# Editing a minibinder against teratocyte apolipoprotein D-like

The target is teratocyte apolipoprotein D-like from Cotesia.

Target sequence: MNSFIVIFGIIVAAYGEDHSSALRDGPCPDIKNALSIDIAKFSGNWYGAKENSLDILGRVNCSLLTLQRHGADQWAVLYSGISRKTNERLSVTATAKIVDQKTTIVNYNTNSSVPLVKTYWVMSTDYIHKAIVVSCEQIRSQHQLQIWSNKRRPKDCLSDDDEEDLASAMKSLGINEIMTPINQTGCVYY

Starting binder: MYIYSSKQARAMLRELRRMTREFAAKARAASSPQHAEQRRDDRGAYRMFRREERRVERALRRR

This is the structural model for those sequences.
Amino acid sequence: MNSFIVIFGIIVAAYGEDHSSALRDGPCPDIKNALSIDIAKFSGNWYGAKENSLDILGRVNCSLLTLQRHGADQWAVLYSGISRKTNERLSVTATAKIVDQKTTIVNYNTNSSVPLVKTYWVMSTDYIHKAIVVSCEQIRSQHQLQIWSNKRRPKDCLSDDDEEDLASAMKSLGINEIMTPINQTGCVYY
Amino acid sequence: MYIYSSKQARAMLRELRRMTREFAAKARAASSPQHAEQRRDDRGAYRMFRREERRVERALRRR
């Protein structure tokens, strides 16, 4: 049997379902290139287009992030998707707060006694079509970087300019992992 | 929190009900004209969480 033929059934499953981004030595970098965002304009729906790593819901299709403005510096958050492992809908709520106009701290509501807090930066956006978002998590003496390409409309395809913007952000942060597309076809969001 | 089982779905439903009650109450409390922007934001959060609440309720009834 040629092992190459088996790669779609075995190797792809092993690589694509629970893969986290690589650990990097040292502290999270200072994300100096992050935008100061207009909270009102950034509010609303963002559909996932690509990701480099496992997200808090795991690997999902039909991902949808809804940012409902709540005051001058906060959003109420609903994040949902369809698990690629189980085909069940997953969702999580959170509170997001912008600190220093560039850094967003998100406290996810979990049923666990362990809090889940993540920090995000917007690297690029035109507010009405696309956004490039980065997160960094400190793990002892190392860190992990996550990056997403997001879109306002689920049926939109990323343009060549969108792909170039993503590649540029990845290069600036030294992110070399392969980006995994997020499937937005055939989805029910309501 | 995300949903993988009936236990997790019921836990999420409790959280969603708390959120919808909280924002409905906040919107009622922000009734004066000078709080219109805050009220709009609170109503938006209510609608977002209420829609998900209804979805989880429907999913649980079908099980």
């Amino acid at each position: 049997m040629n092992s190459f033929i088996v790669i779609f059934g075995i190797i792809v499953a092993a690589y694509g379902e629970d893969h986290s981004s690589a650990l990097r030595d040292g502290p999270c970098p200072d994300i100096k290139n992050a935008l100061s965002i207009d909270i009102a304009k950034f509010s609303g729906n963002w559909y996932g287009a690509k990701e480099n790593s496992l997200d808090i819901l795991g690997r999902v299709n039909c991902s949808l992030l809804t940012l409902q403005r709540h005051g001058a510096d906060q959003w109420a958050v609903l994040y949902s998707g369809i698990s690629r492992k189980t085909n069940e809908r997953l969702s999580v709520t959170a509170t997001a707060k912008i600190v220093d106009q560039k850094t967003t701290i998100v406290n996810y509501n979990t049923n666990s006694s362990v809090p889940l807090v993540k920090t995000y930066w917007v690297m690029s956006t035109d507010y009405i079509h696309k956004a490039i978002v980065v997160s960094c998590e400190q793990i002892r003496s190392q860190h992990q970087l996550q990056i997403w390409s997001n879109k306002r409309r689920p049926k939109d395809c990323l343009s060549d300019d969108d792909e170039e913007d993503l590649a540029s952000a990845m290069k600036s942060l030294g992110i070399n992992e392969i980006m995994t597309p997020i499937n937005q076809t055939g989805c029910v969001y309501y | 929190m995300y949903i993988y089982s009936s236990k997790q779905a019921r836990a999420m439903l409790r959280e969603l009900r708390r959120m919808t009650r909280e924002f409905a109450a906040k919107a009622r409390a922000a009734s004066s004209p000078q709080h219109a922007e805050q009220r709009r934001d609170d109503r938006g959060a209510y609608r977002m969480f209420r829609r998900e609440e209804r979805r989880v309720e429907r999913a649980l009834r079908r099980r």

All structures and binding outcomes here are predictions, with no affinity measurements behind them.

## E37M/M48Q

Problem: How does the starting binder respond to E37M/M48Q, both in helix 2?

Solution: The variant comes out far behind in the prediction and is dropped. Position 37 loses its salt bridge to target Arg69. Met48 lies across target Thr66, Gln68, Ala76, Val77 and Leu78, whereas Gln48 reaches only Leu64 and Thr66 in a shifted pose. A polar amide may suit that partly hydrophobic patch poorly.

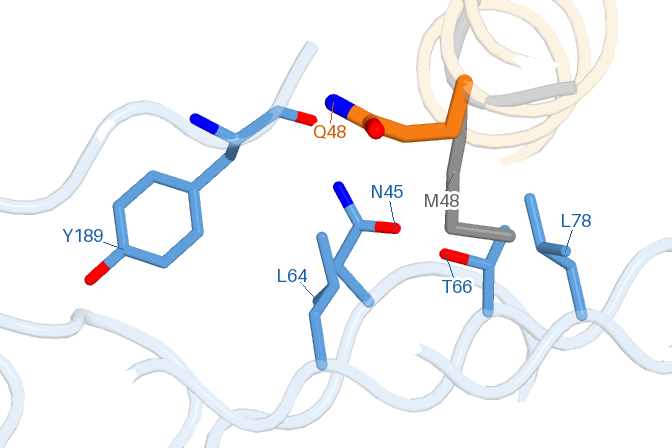
M48Q near target Leu64, Thr66 and Leu78, with the old binder laid onto the new pose (old side chain gray, new orange, target residues blue). Only one of the repeated predictions is pictured each time, with dashes for its possible hydrogen bonds; the text follows the consensus of the predictions, so the two can differ.

## F49L/R55K

Problem: What follows from shortening two helix 2 side chains with F49L/R55K?

Solution: Affinity is expected to fall sharply, so the parent stays. Its Phe49 rests on target Ala76 and Thr93, while Arg55 lies against target Arg89 and hydrogen-bonds to the Tyr190 backbone. The variant has no reliable pose; losing either the ring or the guanidinium group could be responsible.

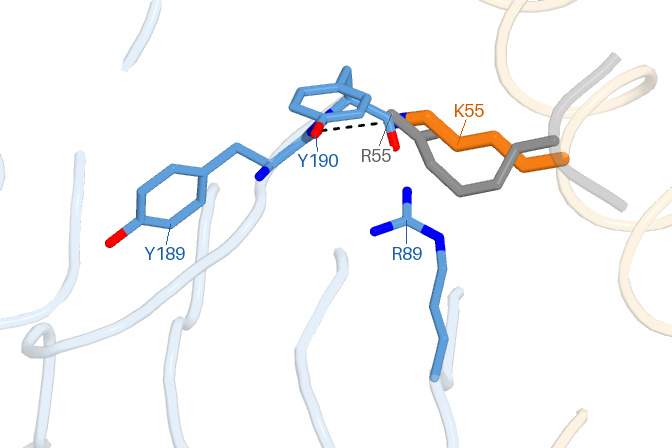
R55K beside target Arg89, Tyr189 and Tyr190.

## S5R/R51Y

Problem: S5R/R51Y adds an arginine to the binder's N-terminal loop and removes one from helix 2. What happens?

Solution: Predicted binding is about unchanged, and the parent is retained. Arg5 forms a salt bridge with target Glu88, which serine only grazes, while Tyr51 loses arginine's faint contact with target Tyr190. The new charge pair brings no evident net benefit.

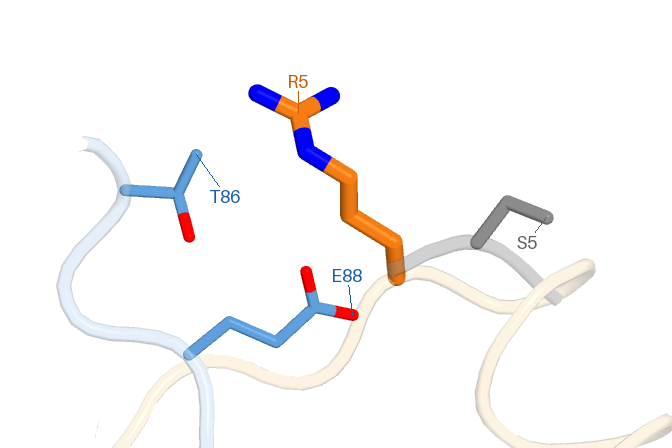
S5R near target Thr86 and Glu88.

## D41I/R55K

Problem: How does D41I/R55K, in helix 2, compare with the parent?

Solution: It falls far behind in the prediction and is discarded. The parent's Asp41 pairs with target Arg69, which isoleucine cannot do, and lysine offers fewer hydrogen-bonding options than Arg55. No dependable pose emerges. Both variants carrying R55K fare badly, but neither isolates it.

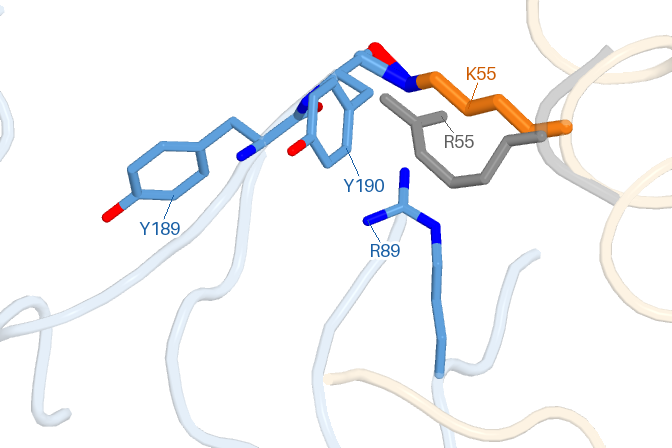
R55K with target Arg89, Tyr189 and Tyr190.

## E15L/F23L

Problem: What do two leucines in helix 1, E15L/F23L, do?

Solution: The prediction is roughly level, leaving the parent in place. Leu15 still touches target Asn109, though without glutamate's hydrogen bond, and Leu23 replaces phenylalanine against target His70. Nonpolar contact appears sufficient at both sites.

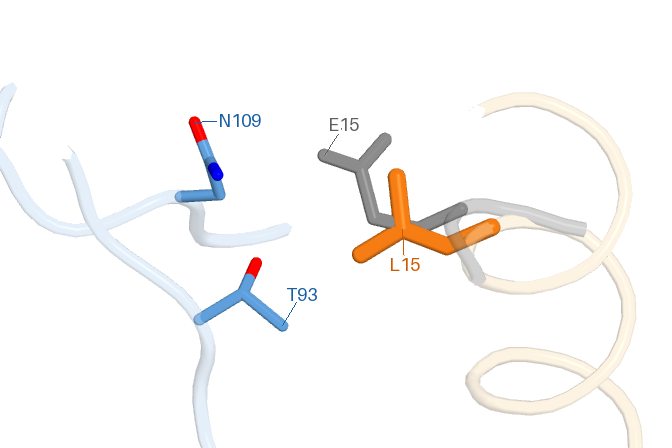
E15L near target Thr93 and Asn109.

## Y4M/G44L

Problem: Y4M/G44L alters the binder's loop and adds bulk to helix 2. How does it fare?

Solution: These edits are expected to reduce affinity and are not kept. Met4, like tyrosine, only brushes target Glu88. Leu44 presses on target Gln68, which glycine scarcely touches, and the pose shifts, separating binder Glu15 from target Asn109. Crowding at position 44 is a possible cause.

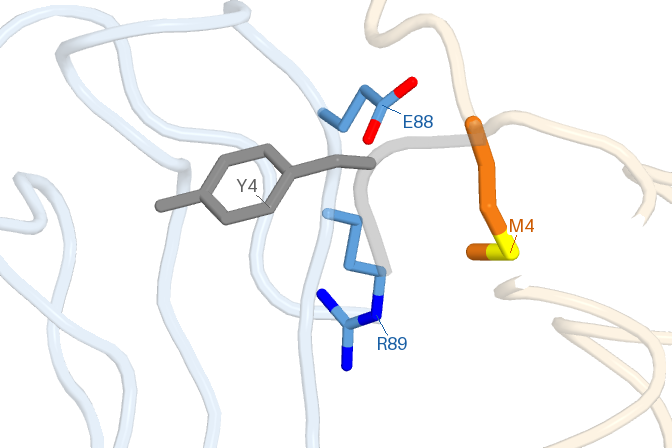
Y4M near target Glu88 and Arg89, with the old binder laid onto the new pose.

## A11E/E52V

Problem: What if helix 1 gains a glutamate and helix 2 loses one, in A11E/E52V?

Solution: A large loss of affinity is predicted, so the parent stands. Position 11 hardly touches target Asn111 either way. Val52 keeps contact with target Leu78 and reaches Tyr190, but gives up glutamate's salt bridge to Arg89 and hydrogen bond to Ser91. The pose moves, plausibly because that polar anchor is gone.

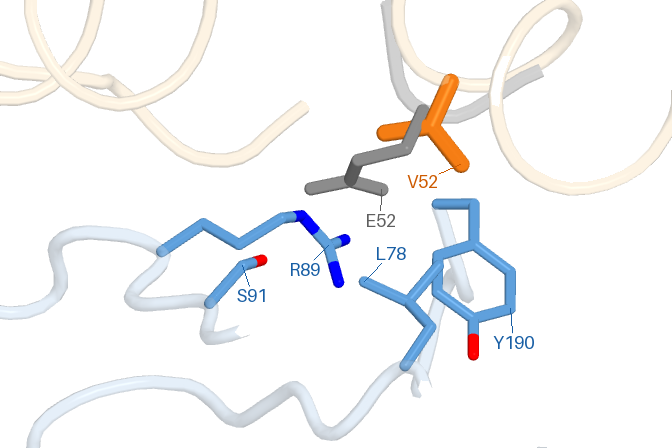
E52V among target Leu78, Arg89, Ser91 and Tyr190.

## R40K/A45M

Problem: Where does R40K/A45M, in helix 2, leave the binder?

Solution: It ends up far behind in the prediction, and neither edit survives. Lysine preserves the positive charge that Arg40 holds near target Arg69. Ala45 sits just within reach of target Gln68 and Ala76, where methionine may not fit, although the lack of a reliable pose leaves this uncertain.

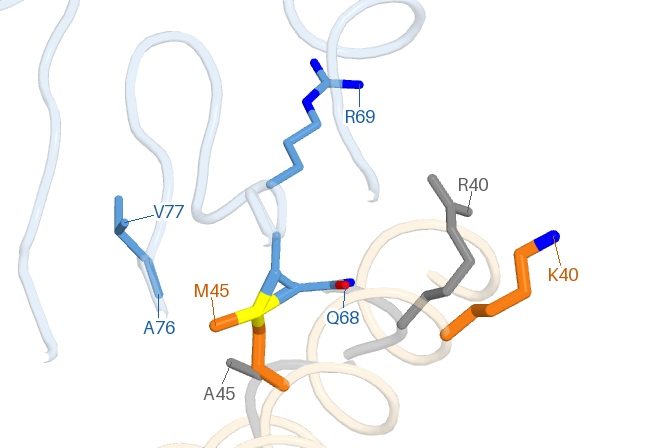
A45M and R40K near target Gln68, Arg69, Ala76 and Val77.

## Y4G/M12F

Problem: Y4G/M12F removes a ring from the binder's loop and adds one to helix 1. What is the effect?

Solution: The pair is expected to enhance affinity, and this variant becomes the parent. Met12 touches only target Val92, whereas Phe12 spreads over Ser91, Val92 and Thr93. Gly4, like tyrosine, makes only marginal contact. Broader coverage of the target strand is a plausible reason, though added loop flexibility could also contribute.

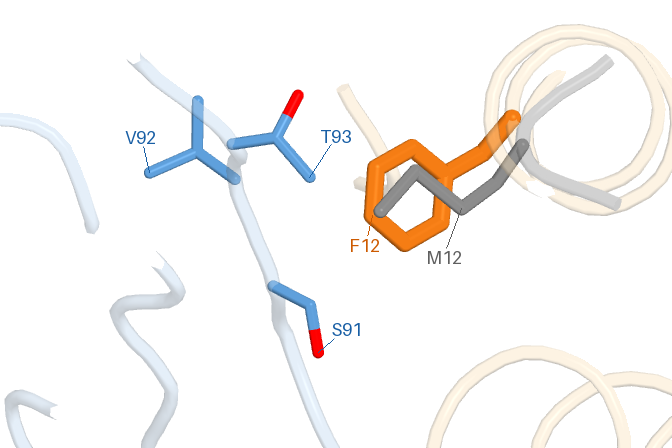
M12F against target Ser91, Val92 and Thr93.

## F23T/G44S

Problem: How do small hydroxyl side chains, one per helix, perform in F23T/G44S?

Solution: The variant comes out behind in the prediction and is set aside. Thr23 largely loses phenylalanine's contact with target His70, while Ser44 still only skims target Gln68. Binder Asp41 also loses its salt bridge to target Arg69. Threonine may be too short where leucine suffices, or position 44 may prefer glycine.

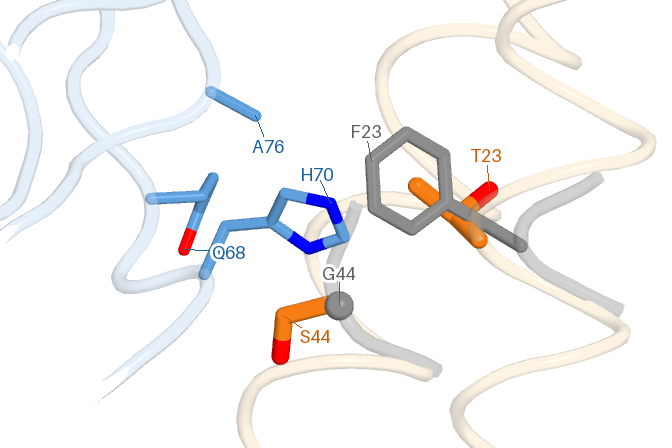
F23T and G44S near target Gln68, His70 and Ala76.

## F49Y/A59D

Problem: What comes of adding a hydroxyl and an acid to helix 2 with F49Y/A59D?

Solution: Predicted affinity rises, and both edits pass into the new parent. Tyr49 keeps the ring contacts with target Ala76 and Thr93, adds Val77, and hydrogen-bonds to the backbones of Val77 and Ala94. Position 59 has no persistent target contact before or after, so the hydroxyl is the likelier contributor.

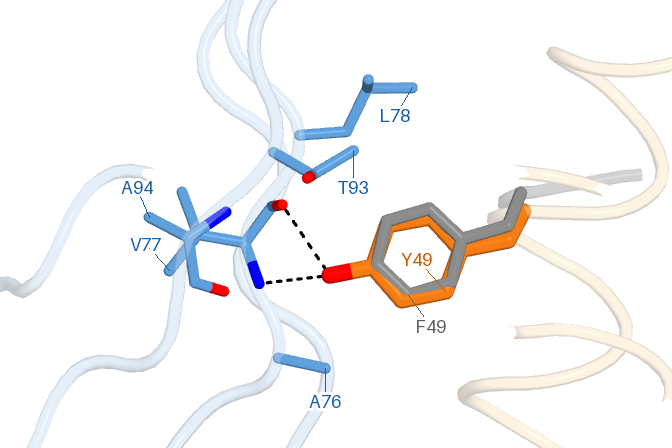
F49Y among target Ala76, Val77, Leu78, Thr93 and Ala94.

## M1H/D41W

Problem: M1H/D41W puts rings at the binder's N-terminus and in helix 2. What results?

Solution: Weaker binding is predicted, and the parent remains. His1 loses methionine's contacts with target Val92 and Thr110. Trp41 covers target Arg69, His70 and Gly71, but lacks aspartate's salt bridge to Arg69 and hydrogen bond to the Gly71 backbone. Either loss could matter.

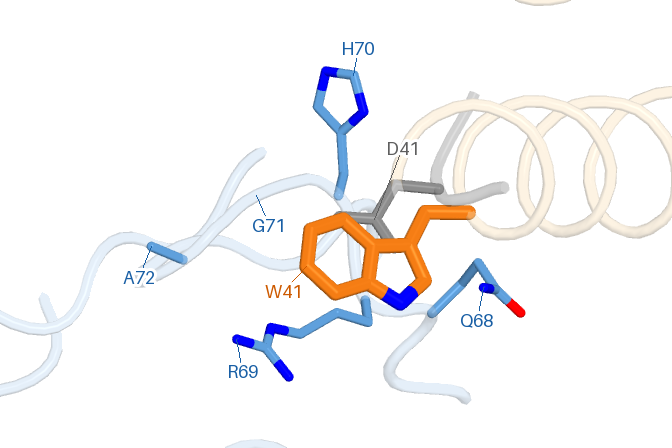
D41W beside target Gln68, Arg69, His70, Gly71 and Ala72.

## Y49Q/R51M

Problem: How does helix 2 respond to Y49Q/R51M?

Solution: The variant trails far behind in the prediction and is dropped, with no trustworthy pose. Glutamine can hydrogen-bond but lacks Tyr49's broad ring, and methionine replaces an arginine resting on target Tyr190. Since R51Y is tolerated in an earlier variant, suspicion falls mainly on position 49.

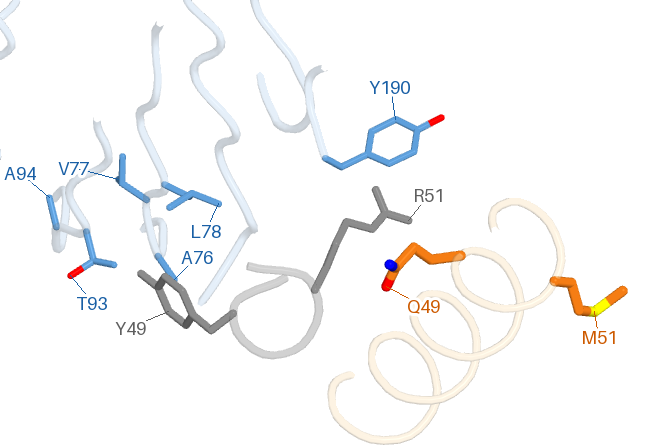
Y49Q and R51M near target Ala76, Thr93, Ala94 and Tyr190, with the variant laid onto the parent's pose.

## M48D/E52A

Problem: What happens when M48D/E52A moves an acid one turn along helix 2?

Solution: The edits are expected to reduce affinity greatly and are discarded. No convincing pose is found. Aspartate would bring charge to the patch around target Ala76 and Leu78 that methionine covers, while alanine cannot reproduce Glu52's bonds to target Arg89 and Ser91.

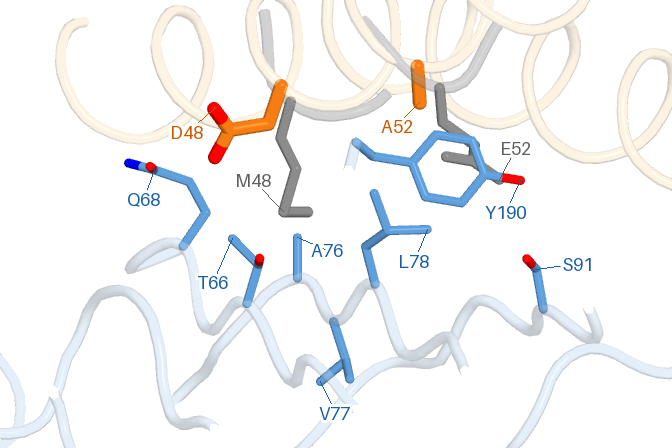
M48D and E52A near target Thr66, Gln68, Leu78 and Ser91.

## I3L/E37W

Problem: How does I3L/E37W, spanning the binder's loop and helix 2, compare?

Solution: It draws about level in the prediction, so the parent is kept. Leu3 loosens isoleucine's contact with target Leu90. Trp37 makes no lasting contact, and both Glu37's and Asp41's salt bridges to target Arg69 disappear. Those bridges therefore seem dispensable here, which points toward M48Q as the costlier edit in E37M/M48Q.

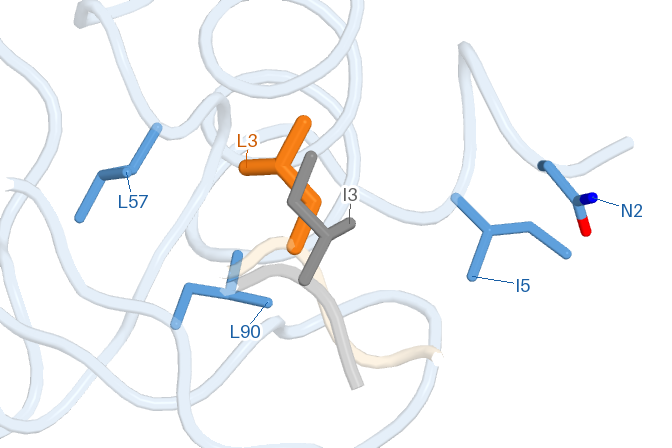
I3L near target Leu57 and Leu90.

## A45N/M48Y

Problem: What does enlarging two helix 2 residues with A45N/M48Y do?

Solution: Predicted binding drops steeply, and the parent stays. Asparagine adds polar bulk beside target Gln68, His70 and Ala76, while a rigid ring replaces the flexible Met48. Either might obstruct close packing, but without a reliable pose the cause is unresolved.

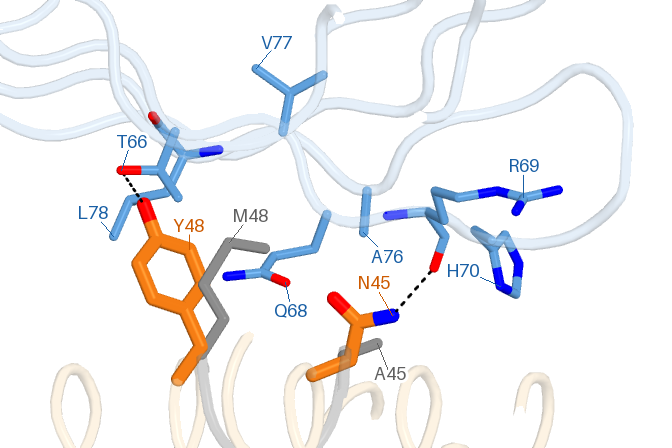
M48Y and A45N near target Thr66, Gln68, His70, Ala76 and Leu78.

## The resulting design

The best design carries Y4G/M12F/F49Y/A59D and comes out far ahead of the start in the prediction, with a confidently modelled interface.

Final binder: MYIGSSKQARAFLRELRRMTREFAAKARAASSPQHAEQRRDDRGAYRMYRREERRVERDLRRR

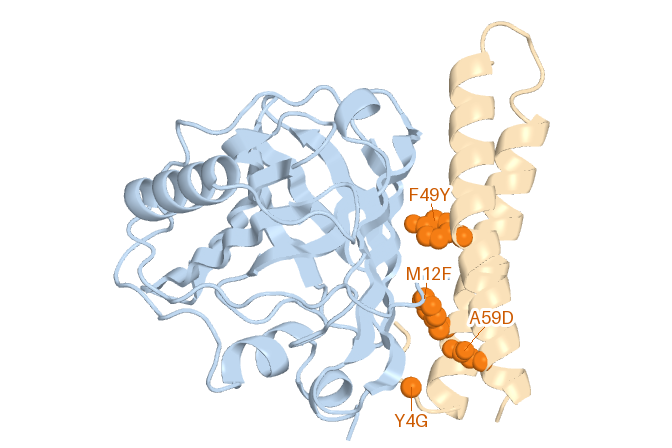
The final complex, with the target pale blue, the binder pale orange and side chains that differ from the start as orange spheres.

## What this target wants

The predictions favor a binder centered on helix 2: flexible, nonpolar Met48 over target Ala76 to Leu78, Tyr49 combining ring packing with hydrogen bonds to the target backbone, and acidic Glu52 engaging target Arg89 and Ser91. They also support Phe12 against target Ser91 and Thr93, a sizeable hydrophobic residue at 23 against target His70, and retaining Met1, Asp41 and Arg55.

Variants that enlarge binder Gly44 or Ala45, replace Met48, remove the ring at 49 or strip the acid from 52 all fall behind in the prediction, so those changes are best avoided. Binder positions 3, 5, 15, 37 and 51 appear more forgiving. Because every edit comes paired with another, these single-position preferences remain inferences.